User: The target is the sulfurtransferase complex subunit TusD, from the Alteromonas/Salinimonas group.

Target sequence: MAHYSILITSPPIEDAGIHTAQQFARALPAQGHVLDNVFFYGAGVLNANALSQPASDETFPYQRWQLVQSETECRLIVCITAALKRGIVGEAEALENGDSQYNLKAPFEQAGLGEFFSALHNCNHLVQF

Starting minibinder: MIELNDAAFEKAQPILRVIIKEELEESGGEVKTAEELADKVVSMLEEVYGVRFSDKQKESILKLAEEILNQ

Structure prediction before any mutation:
């Protein structure tokens, strides 16, 4: 039994790597492993955009992250500053700016980079996509 | 204050590489040396995010910055 964390730096749409990352994540429990965290940084924060909607029936990367979380019970942790730079705004940040609209929602959480580093003490492996 | 033991620091390499790349891009060409880039990243992580690095770890961050600048 090993503890995993995943680092996502790839955007959700133009990169097949996100689907691979989600398949990897969902396979971990069946392999006897634990997924503790998925960290979103850089362009990867775009995966947390709740306004991302498919034009068809197909499952979109956003919904697949929701499945990853529900199946693994991992934390989906988005870097606050990287998110804000890219228009991914939580409720608290929207209220600070006098805005009623926000697009970062549960199950995605926000954290600073300190939490990313702190979490590494408790994982056996960090895998980047 | 967050201190990384050696094992955690080794796992942090992919995160550090992305952080260094983001800082370089945000600098808009104002950062000229790996030392300047590494110092910016270390200062930000220590002062803003409360991460403390040993001298050995800072040397490793400098090497990462050198690699990124030479690409």
């Amino acid at each position: 039994m090993a503890h995993y964390s995943i680092l996502i730096t790839s955007p959700p749409i133009e990169d097949a790597g996100i689907h691979t990352a989600q398949q990897f994540a969902r396979a971990l429990p069946a392999q006897g492993h634990v997924l503790d965290n998925v960290f979103f940084y850089g362009a990867g924060v775009l995966n947390a955009n709740a306004l991302s909607q498919p034009a068809s029936d197909e499952t979109f990367p956003y919904q697949r992250w929701q499945l990853v979380q529900s199946e693994t019970e991992c934390r989906l942790i988005v870097c606050i500053t990287a998110a804000l730079k890219r228009g991914i705004v939580g409720e608290a940040e929207a209220l600070e700016n006098g805005d009623s609209q926000y697009n970062l929602k549960a199950p995605f959480e926000q954290a600073g980079l300190g939490e990313f580093f702190s979490a590494l003490h408790n994982c056996n492996h960090l895998v980047q996509f | 204050m967050i201190e990384l033991n050696d094992a955690a620091f080794e796992k942090a390499q992919p995160i550090l590489r992305v952080i260094i790349k983001e800082e370089l891009e945000e600098s808009g060409g104002e950062v000229k040396t790996a030392e300047e880039l590494a110092d910016k990243v270390v200062s930000m992580l220590e002062e803003v995010y409360g991460v403390r690095f040993s001298d050995k770890q800072k040397e490793s961050i400098l090497k990462l910055a050198e690699e990124i600048l030479n690409q």

Reply: All structures and binding outcomes here are predictions from modelled complexes, not measurements.

User: The first mutant carries p.Glu3Lys and p.Lys11Gln. Binder Glu3 makes a backbone hydrogen bond to target His121, and binder Lys11 bonds to the target backbone at Leu120 and Cys123. Do these changes reduce binding?

Reply: Yes, they reduce predicted binding, so the starting design stays as the reference. Lys3 keeps its bond, while Gln11 bonds to target Asn124 and Leu126 instead, and binder Asn5 loses its bond to His121. The rearrangement may be unfavorable, but neither change is tested alone.

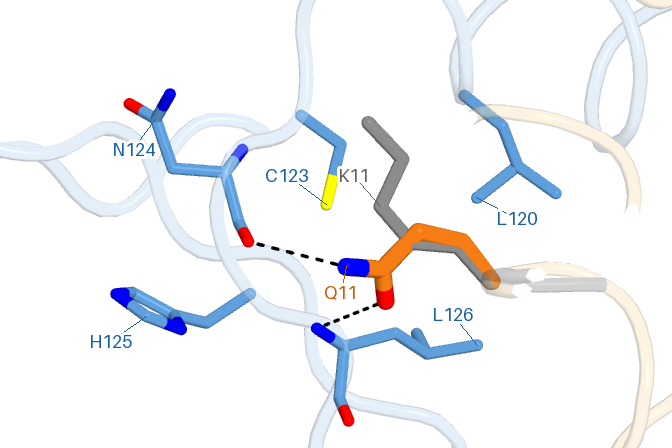
The p.Lys11Gln site, with the old side chain gray, the new one orange, and target residues including Leu120, Cys123, Asn124 and Leu126 blue. Here and below, any dashes link polar atoms that lie close in one sampled model; some don't hold up in repeat predictions, and the text doesn't count them.

User: Binder Leu45, in the second helix, rests on target Leu113 and Phe117. Would p.Leu45Lys, with p.Glu3Asp beside target His121, improve on the reference?

Reply: No, a large predicted setback. Lys45 keeps Leu113 but loses Phe117, and Asp3 only grazes His121. A charge against this hydrophobic patch is probably costly, though the lost backbone bond may contribute.

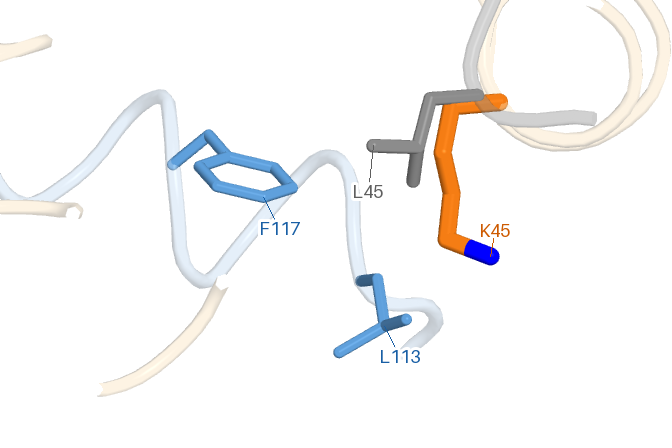
The p.Leu45Lys change beside target Leu113 and Phe117.

User: Binder Ala8, in the first helix, touches target Leu120 and His121. With p.Ala8Phe, is binding tightened or loosened?

Reply: Greatly loosened, by the look of the model. Phe8 also reaches target Phe117, but binder Glu3 and Asn5 lose their backbone bonds to His121. The ring may be bulky enough to displace their loop.

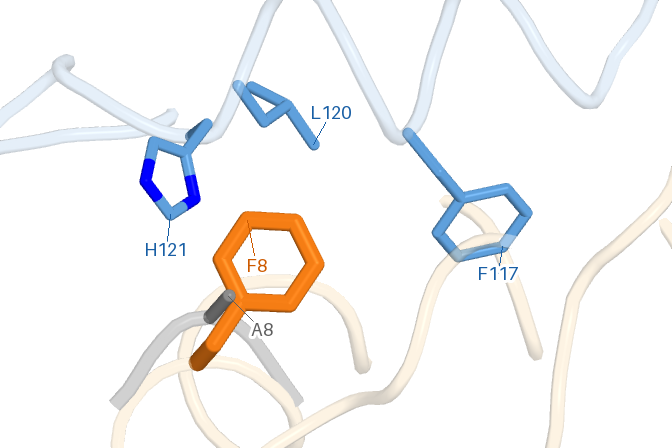
The p.Ala8Phe change with target Phe117, Leu120 and His121.

User: Binder Ile15 sits among target Leu7, Phe117, Leu120 and Leu126. Characterise the outcome of p.Ile15Trp together with p.Ala8Tyr, next to target Leu120 and His121.

Reply: Severely impaired binding is predicted. The binder cannot be placed reliably, so its contacts are unknown. Two large rings plausibly overcrowd this helix face.

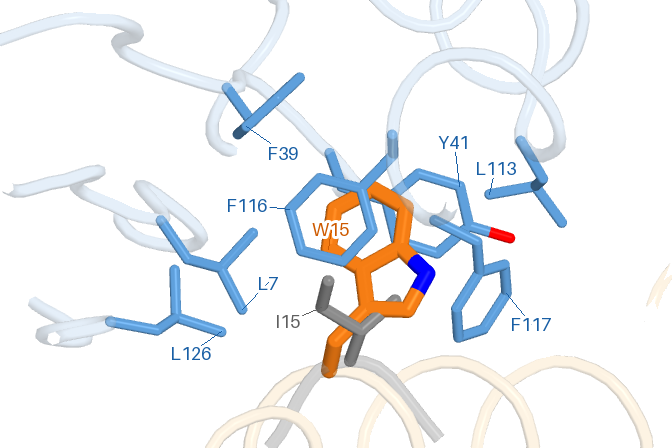
The p.Ile15Trp change among target residues including Leu7, Tyr41 and Phe117.

User: Binder Asn5 makes a backbone bond to target His121. What consequence does p.Asn5His have, combined with p.Ile15Phe in the target's Leu7 and Phe117 patch?

Reply: Predicted binding becomes much weaker. His5 keeps the bond, while Phe15 trades target Leu120 and Leu126 for Tyr41, Leu113 and Phe116. The ring may fit poorly despite being hydrophobic, although His5 could share the blame.

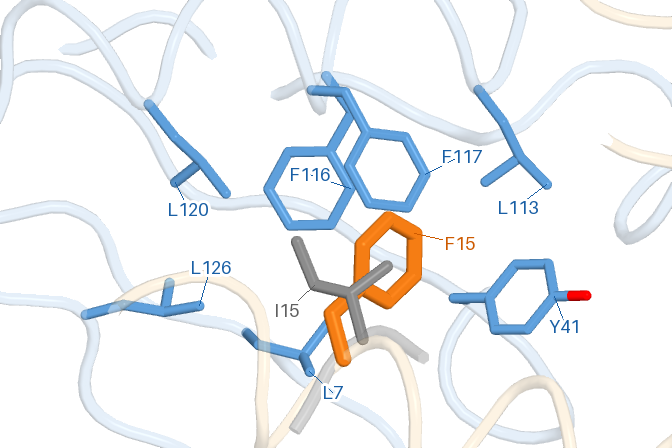
The p.Ile15Phe change with target residues including Leu7, Phe116 and Phe117.

User: Does p.Asn5Phe, at that same contact with target His121, reduce binding?

Reply: Yes, in the prediction it does. Phe5 leans on His121 without the hydrogen bond, and binder Lys11 loses its hold on target Leu120. The ring seems to disturb neighboring polar contacts.

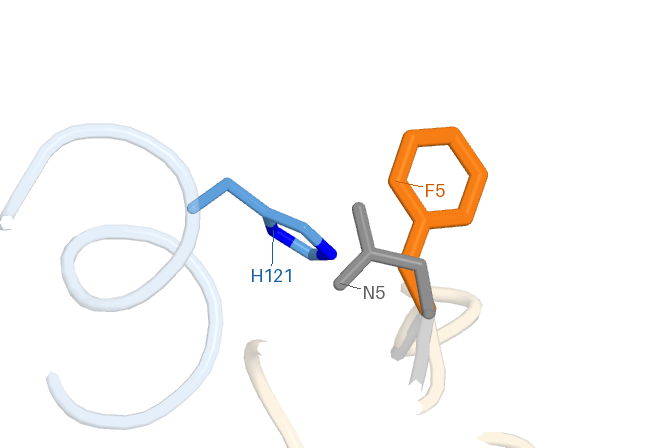
The p.Asn5Phe change next to target His121.

User: Binder Glu22 forms a salt bridge with target Arg86. Would swapping the reference for the p.Glu22Lys mutant improve our hit?

Reply: No, a predicted setback. The bridge disappears and Lys22 lies near target Lys85, so repulsion probably replaces attraction at this positive patch.

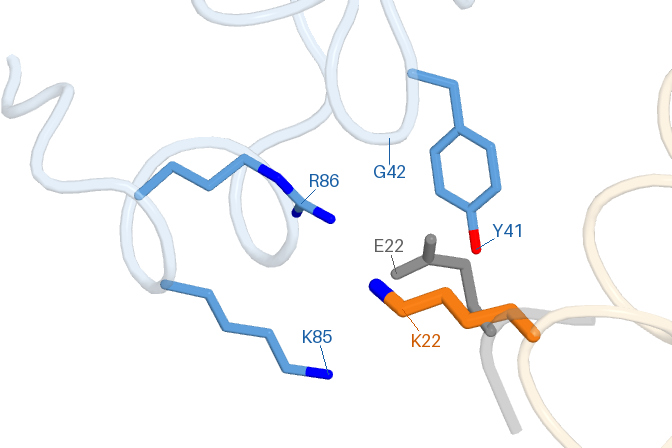
The p.Glu22Lys change near target Tyr41, Lys85 and Arg86.

User: Binder Lys11 bonds to target Leu120 and Cys123, and binder Leu45 covers target Leu113 and Phe117. With p.Lys11Glu and p.Leu45Asp, is binding tightened or loosened?

Reply: Sharply loosened, going by the prediction, and no trustworthy arrangement emerges. Glutamate cannot donate hydrogen bonds to backbone carbonyls, and aspartate is costly to bury, so either could be responsible.

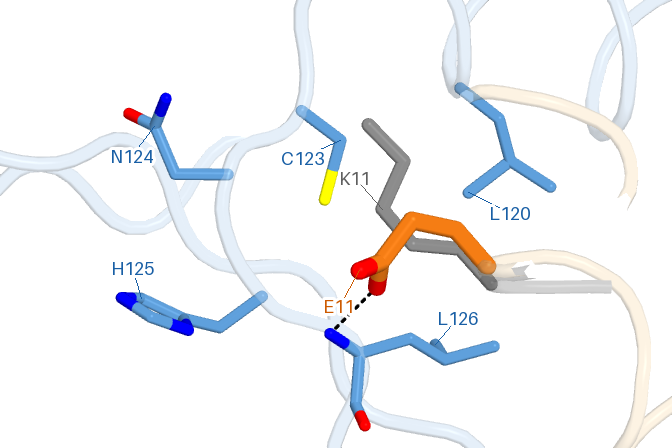
The p.Lys11Glu change with target Leu120 and Cys123 through Leu126.

User: Characterise the outcome of p.Ile15Leu, where the isoleucine meets target Leu7, Phe117, Leu120 and Leu126.

Reply: Improved predicted binding, and this mutant becomes the reference. Leu15 touches target Leu7, Phe116 and Phe117, while binder Asn5 loses its bond to target His121. The contacts alone do not explain the gain. Leucine branches farther from the backbone and favors helices, which may ease the fit.

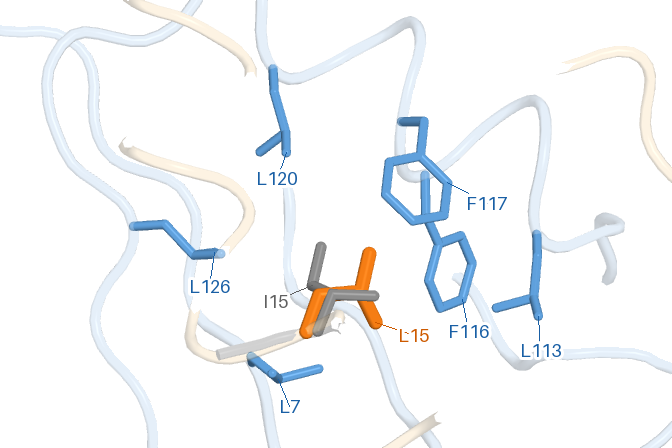
The p.Ile15Leu change amid target residues including Leu7, Phe116 and Phe117.

User: Binder Val18 touches target Thr9 and Tyr41, and binder Ile19 touches target Tyr41, Leu113 and Phe117. What consequence do p.Val18Asn and p.Ile19Phe have?

Reply: Modelled binding becomes weaker than the new reference's. Asn18 adds a hydrogen bond to target Gln128, but Phe19 retains only Leu113. The lost packing may outweigh the added bond.

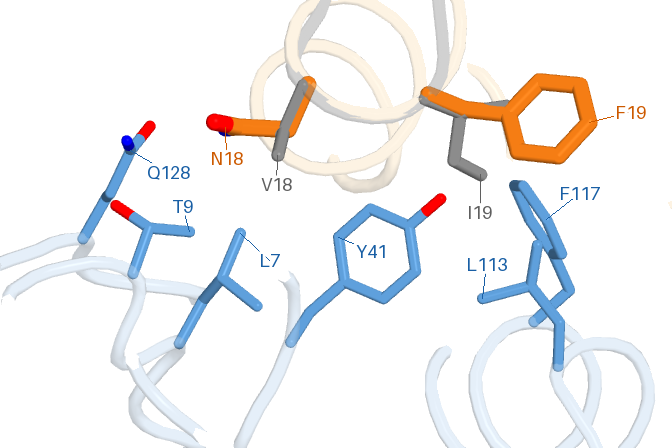
The p.Val18Asn and p.Ile19Phe changes with target residues including Tyr41, Leu113 and Gln128.

User: Binder Ile2, in the opening loop, lies against target Gly114 and Ser118. Does p.Ile2Asn reduce binding?

Reply: No, predicted binding holds, and the reference stays. Asn2 finds no lasting partner, while binder Asn5 regains its bond to target His121. Either Ile2 contributes little or that bond compensates.

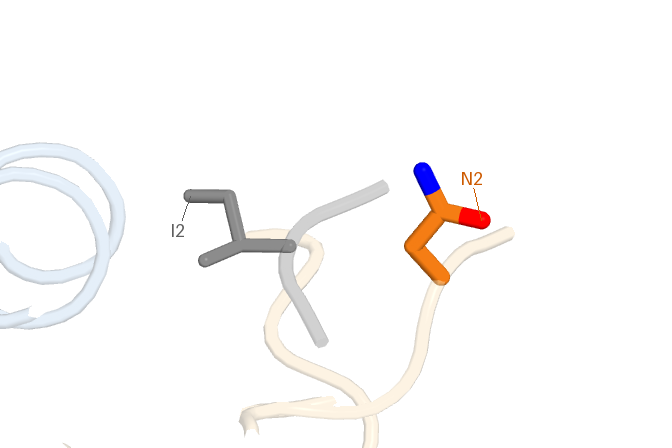
The p.Ile2Asn change, with the old binder overlaid on the new pose.

User: Binder Leu16 and Val51 both contact target Phe117. Would p.Leu16Phe with p.Val51Lys improve our hit?

Reply: No, a major setback is predicted. Phe16 still meets Phe117, but Lys51 has no stable target contact. Binder Ile2 also leaves target Gly114 and Ser118, and binder Tyr49 loses its hydrogen bond to target Thr81. Together the changes probably distort the hydrophobic enclosure around Phe117.

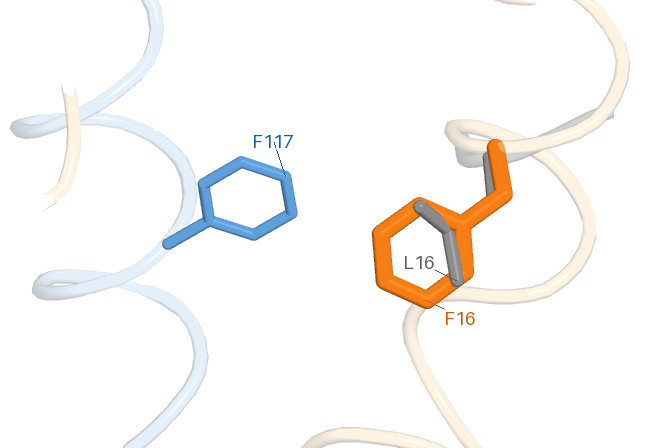
The p.Leu16Phe change beside target Phe117.

User: Binder Ile19 spans target Tyr41, Leu113 and Phe117. With p.Ile19Ala, is binding tightened or loosened?

Reply: Loosened, judging by the model. Ala19 reaches only Tyr41, suggesting that a methyl group is too short to fill this hydrophobic space.

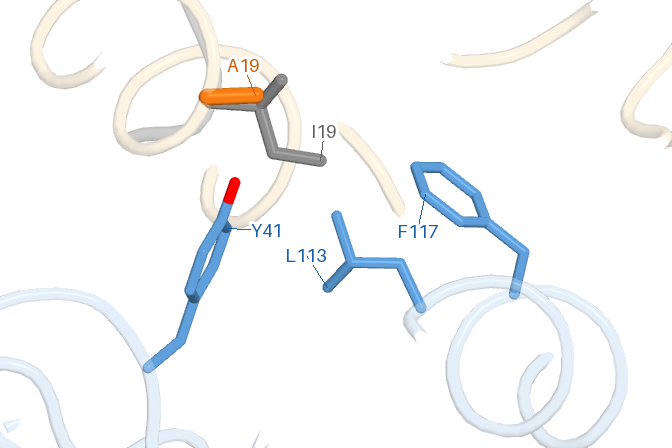
The p.Ile19Ala change with target Tyr41, Leu113 and Phe117.

User: Characterise the outcome of p.Ile19Arg at that same site, plus p.Leu15Phe, where the leucine contacts target Leu7, Phe116 and Phe117.

Reply: Heavily impaired binding, as computed. Arg19 ends up near the positive target Lys85, Phe15 trades Leu7 for target Tyr41 and Leu113, and binder Ala12 and Leu16 come away from Phe117. Repulsion and crowding may both contribute.

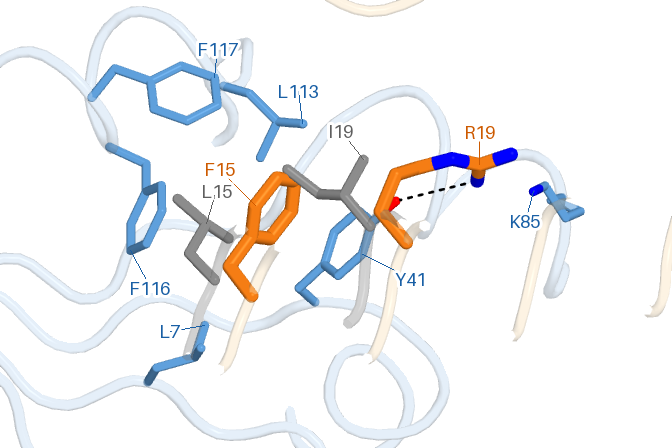
The p.Leu15Phe and p.Ile19Arg changes with target residues including Tyr41, Lys85 and Phe117.

User: Binder Ala8 meets target Leu120 and His121, and binder Val18 meets target Thr9 and Tyr41. What consequence do p.Ala8Ile and p.Val18Ala have?

Reply: Predicted binding becomes stronger, and both changes join Leu15 in the reference. Ile8 keeps the same partners, while Ala18 keeps only Tyr41. Binder Glu22 gains a salt bridge to target Lys85, and binder Tyr49 exchanges its bond to target Thr81 for contact with Gly114. Ile8 may fill its site without a ring's bulk, and Ala18 may let the helix settle, but their effects cannot be separated.

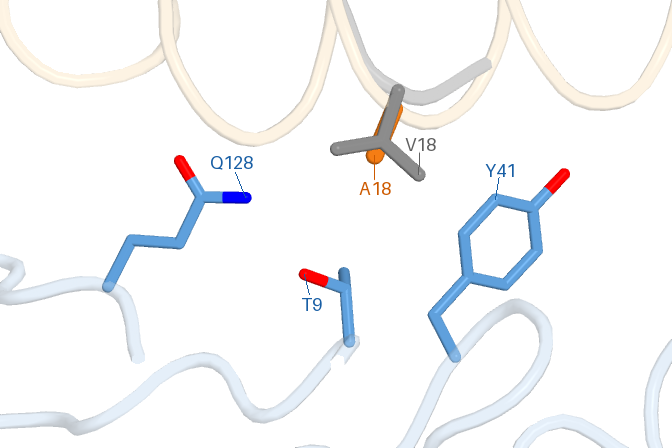
The p.Val18Ala change near target Thr9, Tyr41 and Gln128.

User: Binder Met44 now touches target Leu113, and binder Leu15 still meets target Leu7, Phe116 and Phe117. Do p.Leu15Lys and p.Met44Arg reduce binding?

Reply: Yes, predicted binding falls steeply, and the binder's placement becomes uncertain. Both changes put charges against nonpolar surface, where shedding water is probably too costly.

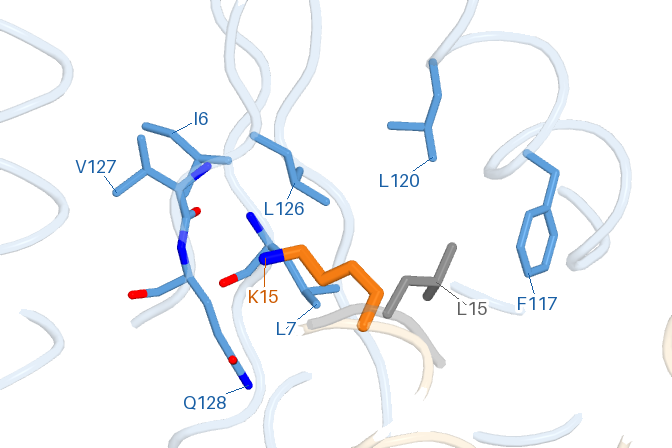
The p.Leu15Lys change, overlaid on the reference pose, with target residues including Leu7, Phe117 and Leu126.

User: Binder Ile2 now lies on target Gly114, Phe117 and Ser118, and binder Glu3 bonds to target His121. Would p.Ile2Val with p.Glu3His improve our hit?

Reply: No, it is predicted to be a lateral move, so the reference stands. Val2 keeps Phe117 and Ser118, and His3 keeps the bond, which runs through the backbone and so plausibly tolerates several side chains.

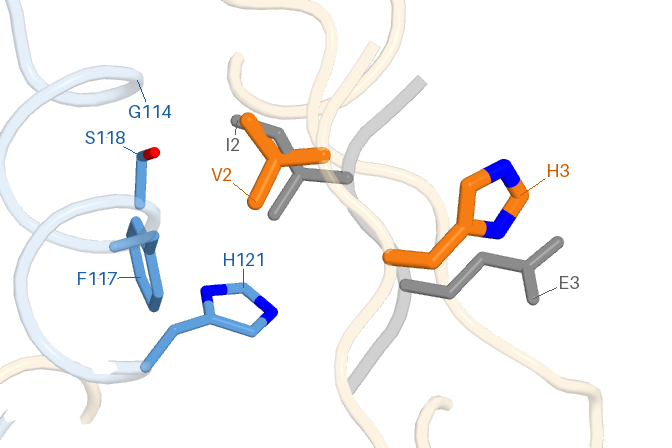
The p.Ile2Val and p.Glu3His changes with target Gly114, Phe117, Ser118 and His121.

User: Binder Glu26 forms a salt bridge with target Lys85. With p.Glu26Asp, is binding tightened or loosened?

Reply: Seemingly neither in the model, and the change is not kept. Asp26 preserves the bridge, though binder Leu45 loses touch with target Leu113. The shorter acid apparently reaches far enough.

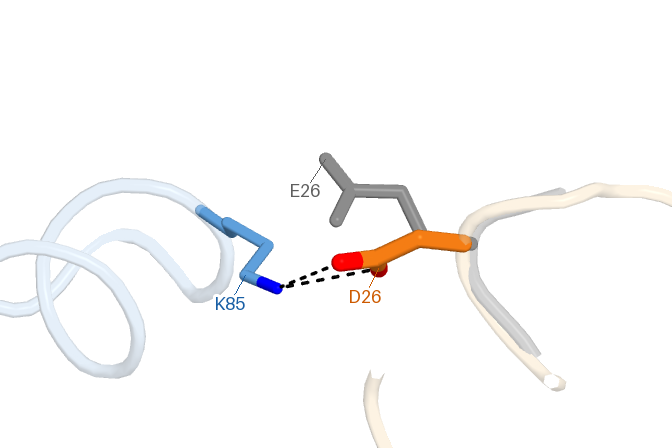
The p.Glu26Asp change beside target Lys85.

User: Which design comes out best overall?

Reply: The one carrying p.Ala8Ile, p.Ile15Leu and p.Val18Ala. It is predicted to bind better than the start, with a confidently modelled interface.

Final sequence: MIELNDAIFEKAQPLLRAIIKEELEESGGEVKTAEELADKVVSMLEEVYGVRFSDKQKESILKLAEEILNQ

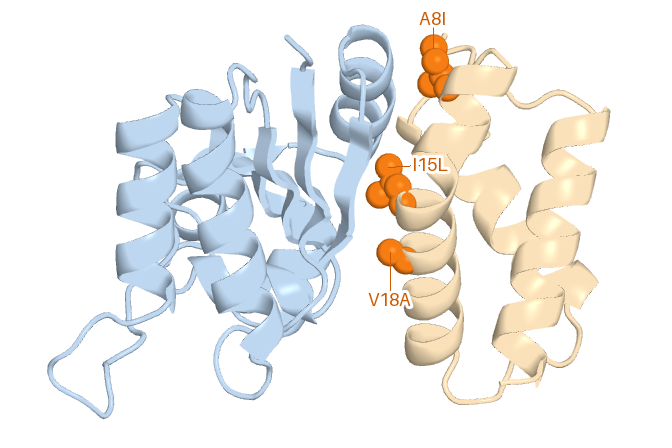
The final complex, with the target pale blue, the binder pale orange, and side chains that differ from the start as orange spheres.

User: What does this target want from a binder?

Reply: The predictions favor aliphatic side chains over the target's hydrophobic patch around Leu113 and Phe117. On the binder, that means leucine at 15 and isoleucine at 19, supported by Leu16, Met44, Leu45 and Val51. Isoleucine at 8 and alanine at 18 are favored as a pair.

At the edges, they favor acids at binder positions 22 and 26, facing target Lys85 and Arg86. The best design also keeps binder Lys11 bonded to the target backbone and a backbone bond from binder position 3 to target His121. Binder position 2 appears tolerant.

They argue against aromatic rings at binder positions 5, 8, 15 and 19, shrinking 19 to alanine, reversing the charge at 22, and placing charges at 15, 19, 44, 45 or 51, although many of these warnings rest on paired changes.